Side-chain replacements in a nanobody against holo-[acyl-carrier-protein] synthase

The target is holo-[acyl-carrier-protein] synthase from Silvanigrellaceae, with the sequence: MAKKIRIGIDLVNIPRFEKSLTVGNFINKIFHSEEIAYCESKRKNGNASFAARFAAKEAFSKALGTGLYSQGVGPKDIWIINAVNGRPVLHLSDKMKEILKEQNIKDYDVSLSHHEDYAIANVVLYS

The starting nanobody, numbered sequentially rather than by an antibody scheme, is: QVQLQESGGGLVQPGGSLRLSCAASGFTSDDDDMSWVRQAPGEGREWVSYIMPVVGRTYYADSVKGRFTIARDNVKNTLYLLMDSLKSDDTAVYYCAREDPESDEVFVLEAIDVWGQGTQVTVSS

A model of the two together, with the target as the first chain:
Amino acid sequence: MAKKIRIGIDLVNIPRFEKSLTVGNFINKIFHSEEIAYCESKRKNGNASFAARFAAKEAFSKALGTGLYSQGVGPKDIWIINAVNGRPVLHLSDKMKEILKEQNIKDYDVSLSHHEDYAIANVVLYS
Amino acid sequence: QVQLQESGGGLVQPGGSLRLSCAASGFTSDDDDMSWVRQAPGEGREWVSYIMPVVGRTYYADSVKGRFTIARDNVKNTLYLLMDSLKSDDTAVYYCAREDPESDEVFVLEAIDVWGQGTQVTVSS
Repeated sequence: MAKKIRIGIDLVNIPRFEKSLTVGNFINKIFHSEEIAYCESKRKNGNASFAARFAAKEAFSKALGTGLYSQGVGPKDIWIINAVNGRPVLHLSDKMKEILKEQNIKDYDVSLSHHEDYAIANVVLYS
Repeated sequence: QVQLQESGGGLVQPGGSLRLSCAASGFTSDDDDMSWVRQAPGEGREWVSYIMPVVGRTYYADSVKGRFTIARDNVKNTLYLLMDSLKSDDTAVYYCAREDPESDEVFVLEAIDVWGQGTQVTVSS
């Protein structure tokens, strides 16, 4: 049986995204507490870091290819924490891991970048 | 007072189209998490679609993805659900909904604090 790779990418306009950060309870609805702690600790790239993590959640959903949020999970079930060497690492809730297992996804990875007005994330799922 | 009023429901043949409207008053719908939810006869309520405040990203249940489109008109303070390629199992009462601005959750029915009265959509030949 051939291995399959699923790829998702998302691009976020940082200035437009920044407006969302001040509306309602957006930060607490979308981001895991560990992501909030990290992004708020940044002196000047915090909003770009939030935007990149938002892009990663969207890219993950695109790579998975189903209406992810209709399956009883939300954006906080997918979060990104940097390893000691600064590399972003995807973390998943138990519920999200069950969904991946049902779809025969065995591994995953993420890459983030931002420059000027844009943040980008790429997610790869391996089955 | 915060109020949501749906309209545009009706009887339609399979394969047909409808546009549901939701007039919002007492708040600006662009600043809030807005959803469409439906309830088929004898069933529980089912989330259908959601539009994120400001950035405007849209999300759909798998059962309607590719067929339904949620949209917002900020000038009219109105939320829409454009429904194409309708099937008999789309028959339901459709509710416009706003999620509680104090909630830490999205995409869950328990987070909804304002419901419209509902509009009936019937897909029958």

Every structure and binding outcome described here is a computational prediction, not a measurement.

The first round combines V55N in CDR2 with F107M in CDR3, and predicted affinity is essentially unchanged. V55 packs against target F17 and makes a backbone hydrogen bond to target R16, whereas asparagine only grazes the surface. Methionine keeps the phenylalanine's contacts with target Y69 and P75, suggesting that a flexible hydrophobic side chain can stand in for the ring. The starting design remains the current lead.

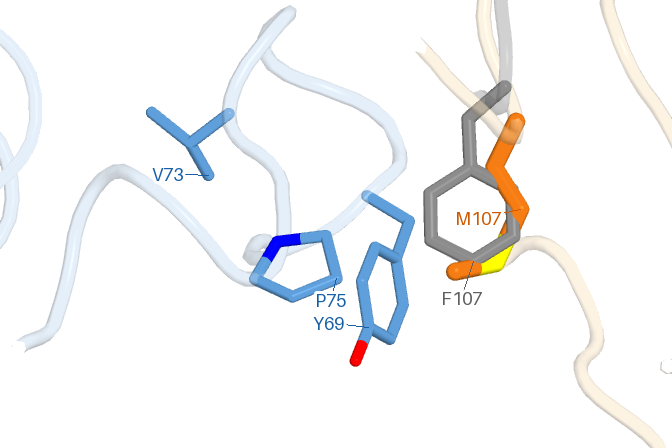
F107M beside target Y69, V73 and P75, with the old side chain gray, the new one orange and target residues blue. In every panel, a dashed line is a polar contact in that particular model; the text counts only contacts that most of the models share.

With D33N in CDR1 and S103A in CDR3, the design ranks far worse. In the current lead, D33 forms a salt bridge with target K29, and the S103 backbone hydrogen-bonds to target N25. The variant cannot be placed reliably, so its contacts offer no explanation, and the pair is dropped.

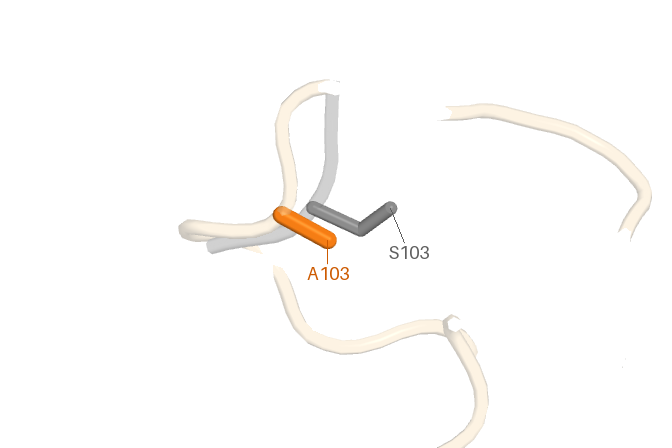
The S103A replacement, with no target residue near enough to be drawn.

The CDR3 replacements P101G and F107I are predicted to impair binding severely and are discarded. P101 only brushes the target, while F107 rests on target Y69 and P75. No dependable model of the new complex emerges. Glycine may loosen the loop, or branched isoleucine may fit less well than methionine does.

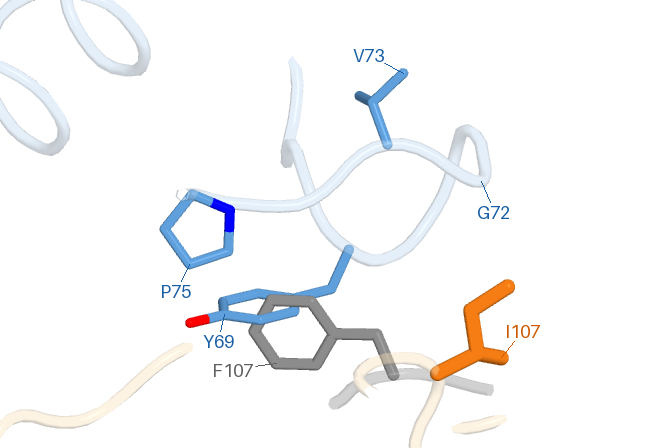
F107I with target Y69, G72, V73 and P75.

Pairing V55Q with D104Q in CDR3 leaves the ranking about level. Q55 exchanges packing on target F17 for hydrogen bonds to target S20 and the backbone of target R16. Q104 lies against target N28, giving up the aspartate's hydrogen bonds to target N25 and K76. Gains and losses may cancel, and the current lead stands.

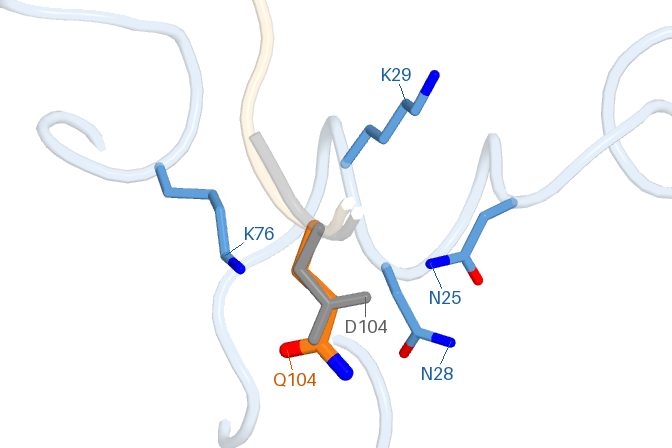
D104Q among target N25, N28, K29 and K76.

Y59A in CDR2 comes with S103N, and predicted affinity falls steeply. Y59 hydrogen-bonds to target E58 and packs against both that residue and target Y69. Alanine lacks the hydroxyl and the ring, a plausible cost, but the variant's placement is uncertain and S103N may contribute. Neither replacement is kept.

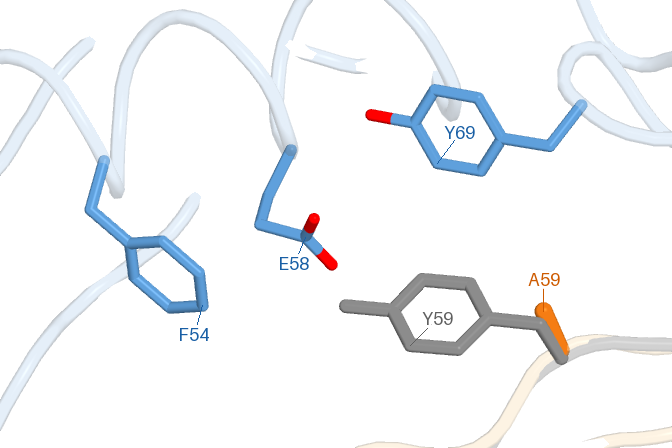
Y59A, overlaid on the earlier design's pose, with target F54, E58 and Y69.

The next round joins D33N to V108T in CDR3, and the variant is superior by the score. N33 makes only glancing contact with target K29 in place of the salt bridge, and neither residue at binder position 108 engages the target steadily. In CDR2, the P53 and V55 backbones gain hydrogen bonds to target S20, and P53 takes over from M52 against target F26, so the benefit may be indirect. This variant becomes the current lead. Its tolerance of D33N points to S103A as the likelier liability in the second round.

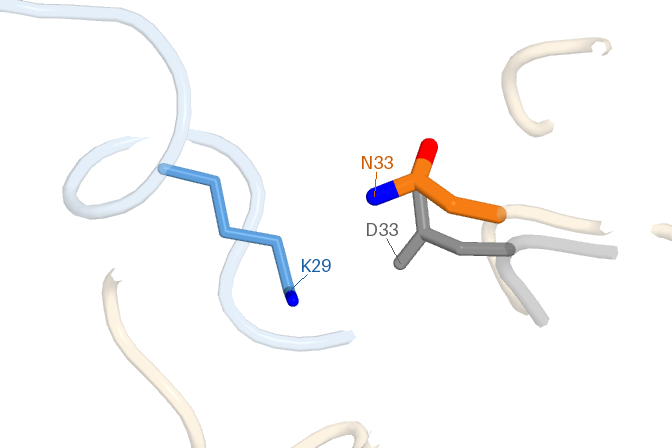
D33N beside target K29.

Together, R57N in CDR2 and F107M are predicted to diminish binding. R57 forms salt bridges with target D10 and E58 and hydrogen-bonds to the backbone of target L11. The shorter, neutral asparagine retains only packing on target F54 and a hydrogen bond to target E58. M107 here touches target Y69 but not P75. Since F107M is tolerated in the first round, lost charge pairing is the more probable cause. The current lead is retained.

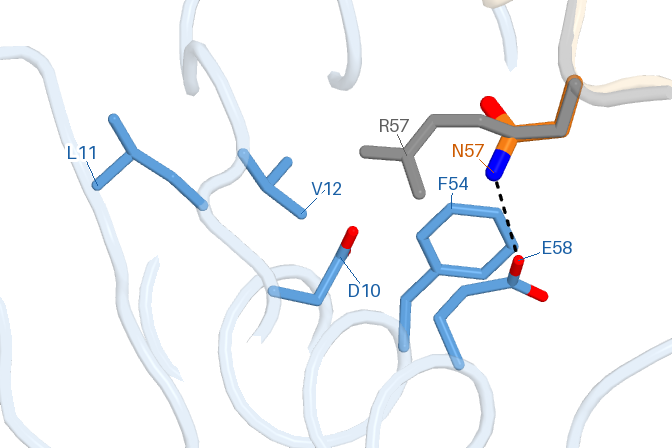
R57N with target D10, L11, V12, F54 and E58.

A variant carrying V54L and G56I, both in CDR2, ranks far worse and is set aside. V54 packs on target K19 and S20, whereas leucine meets K19 and V23. Isoleucine reaches target R16, where glycine has no stable contact. The P53 and V55 backbones lose their bonds to target S20, and V55 leaves target F17, suggesting that the added bulk unseats the loop.

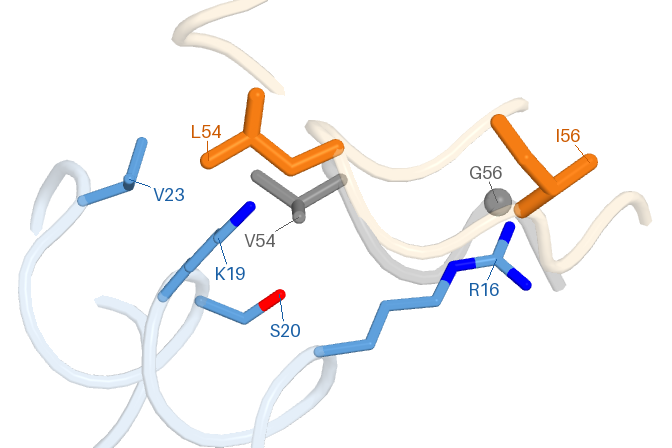
V54L and G56I near target R16, K19, S20 and V23.

When G56D is combined with D100S in CDR3, predicted affinity rises. D56 forms a salt bridge with target R16, while S100 preserves the aspartate's backbone hydrogen bond to target K29. V55 gains packing on target F26 and F54, although M52 leaves target F54 and P53 loses its contacts with target S20 and V23. The new charge pair is an appealing explanation, but its effect is not isolated. Both replacements enter the current lead.

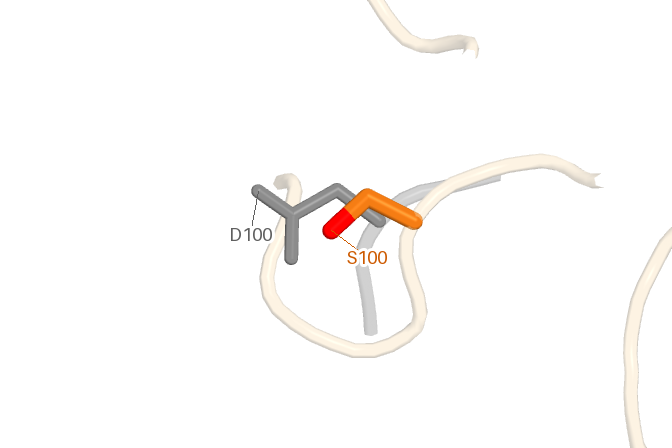
The D100S replacement, with no target residue within drawing distance.

E99D and S103T, both in CDR3, make no appreciable difference to the ranking. The shorter D99 loses the glutamate's salt bridge with target K29. T103 merely skims target N25 and K29, to which the serine backbone hydrogen-bonds, and binder E105 loses its backbone bond to that lysine. The contacts do not explain why these losses cost so little. The current lead stays.

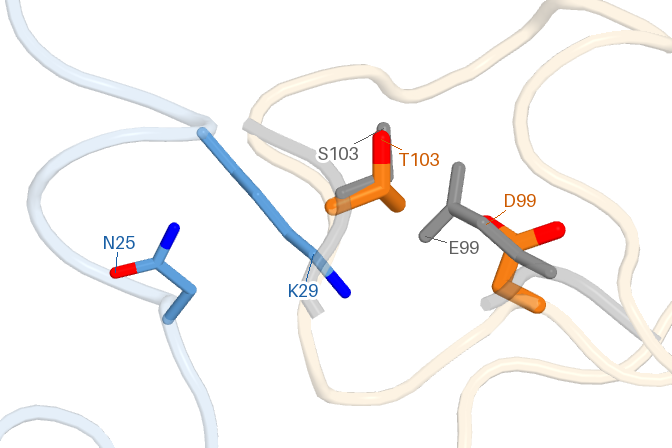
S103T and E99D with target N25 and K29.

The combination of V55F and F107S is far inferior by the score and is not adopted. V55 now sits against target F17, F26 and F54, where another aromatic ring may not fit. Serine would also remove most of the nonpolar surface that F107 offers target Y69 and P75. Both explanations are tentative, because the variant has no trustworthy pose.

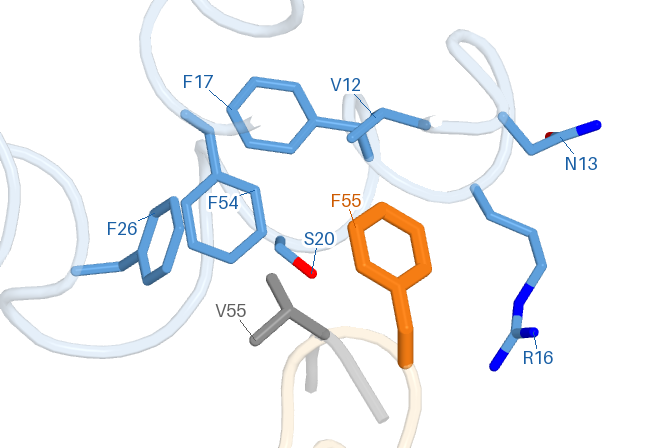
V55F amid target residues including R16, F17, S20, F26 and F54.

Introducing R57E with E99I is predicted to diminish binding greatly. The first puts a negative charge where arginine pairs with target D10 and E58, and the second removes an acidic partner of target K29. Repulsion would be consistent with the R57N result, although the modelled complex is too uncertain to show it. The pair is rejected.

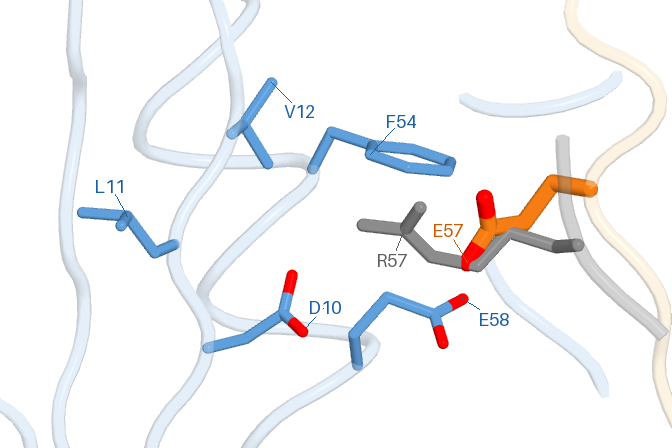
R57E with target D10, L11, V12, F54 and E58.

With N33E and P101H, predicted affinity falls. Both original residues touch the target only lightly. E33 now forms a salt bridge with target K29, and H101 packs on target G24 and makes a backbone hydrogen bond with target N25. CDR2 contacts also shift: M52 trades target I30 for F17 and F54, P53 regains its bond to target S20, and V54 and V55 lose target V23 and F17, respectively. These mixed changes give no clear reason for the decline, and the current lead is unchanged.

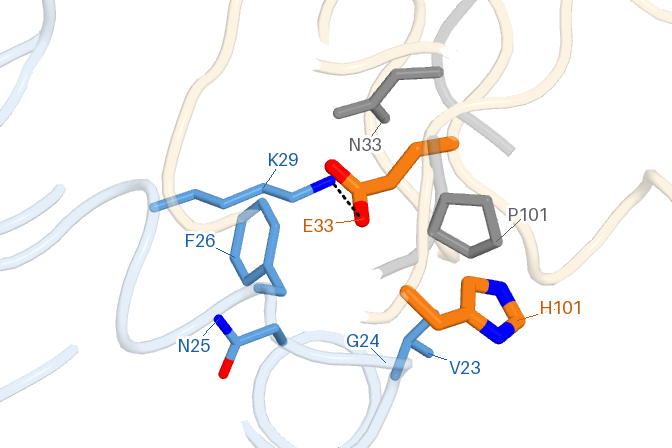
P101H and N33E with target V23, G24, N25, F26 and K29.

The variant with V54W and P101Y ranks much worse and is not carried forward. V54 lies against target S20 and V23, and P101 sits at the fringe of target N25 and K29. Large aromatic side chains may crowd either site, or CDR3 may need the rigidity of proline. Without a reliable pose, these possibilities cannot be separated.

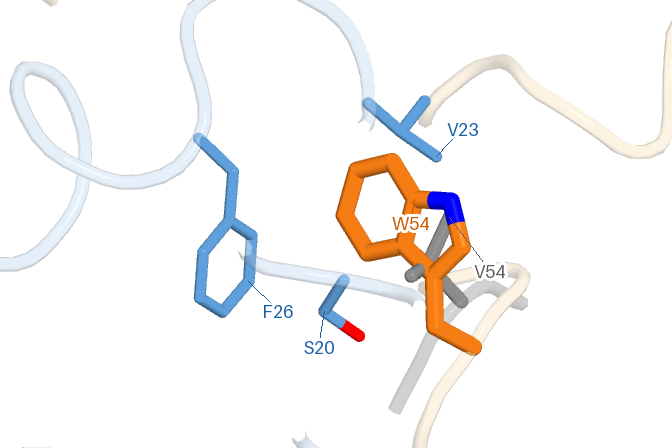
V54W near target S20, V23 and F26.

D32Y in CDR1, together with E99D, is predicted to boost binding. Neither aspartate nor tyrosine at binder position 32 contacts the target consistently, and this time D99 keeps the salt bridge with target K29. Binder D31 gains a backbone-to-backbone hydrogen bond with target G24, M52 returns to target F54, and P53 bonds again to target S20, while V54 and V55 lose target V23 and F26, respectively. Tyrosine may reshape CDR1, though it is not tested alone. Both replacements are kept.

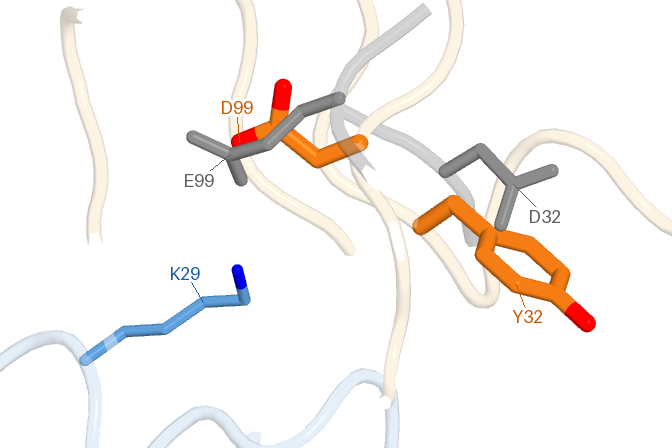
E99D and D32Y with target K29.

This last variant is the best overall. It carries D32Y, D33N, G56D, E99D, D100S and V108T, ranks far better than the start, and has a confidently predicted interface.

Its sequence is: QVQLQESGGGLVQPGGSLRLSCAASGFTSDDYNMSWVRQAPGEGREWVSYIMPVVDRTYYADSVKGRFTIARDNVKNTLYLLMDSLKSDDTAVYYCARDSPESDEVFTLEAIDVWGQGTQVTVSS

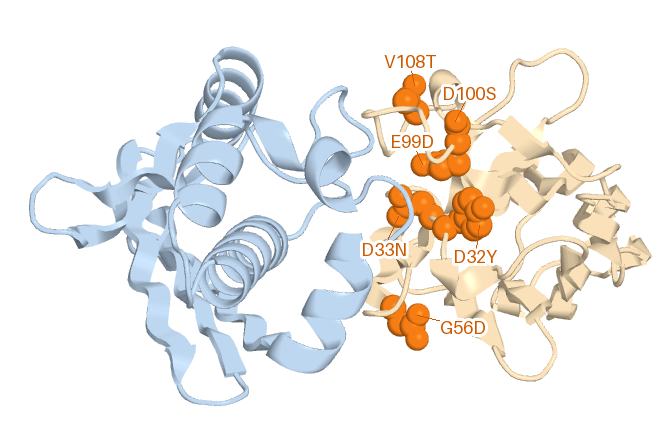
The final complex, with the target pale blue, the binder pale orange and side chains that differ from the start as orange spheres.

The predictions favor a binder whose CDR2 matches both the nonpolar and the charged parts of this target. Binder M52, P53 and V55 cover target F17, F26, I30 and F54, and the compact V54 fits against the target helix at R16, K19 and S20. Around them, the preferred pattern is an acid at binder position 56 for target R16, arginine at 57 for target D10 and E58, and tyrosine at 59 for target E58 and Y69. Framework W47 and D62 extend the interface to target S70, T66 and G67.

In CDR3, the favored design surrounds target K29 with an acid at position 99 and backbone hydrogen bonds from S100, S103 and E105. Binder D104 pairs with target K76, while V106 and F107 supply hydrophobic cover around target P75, with methionine apparently tolerated at 107. Because all replacements come in pairs, individual liabilities remain inferences. With that caveat, the predictions argue against enlarging binder V54, placing an aromatic ring at 55, removing the positive charge at 57, truncating Y59, replacing P101, or using alanine or asparagine at 103 and isoleucine or serine at 107. They show no need for a further salt bridge to target K29 from binder position 33.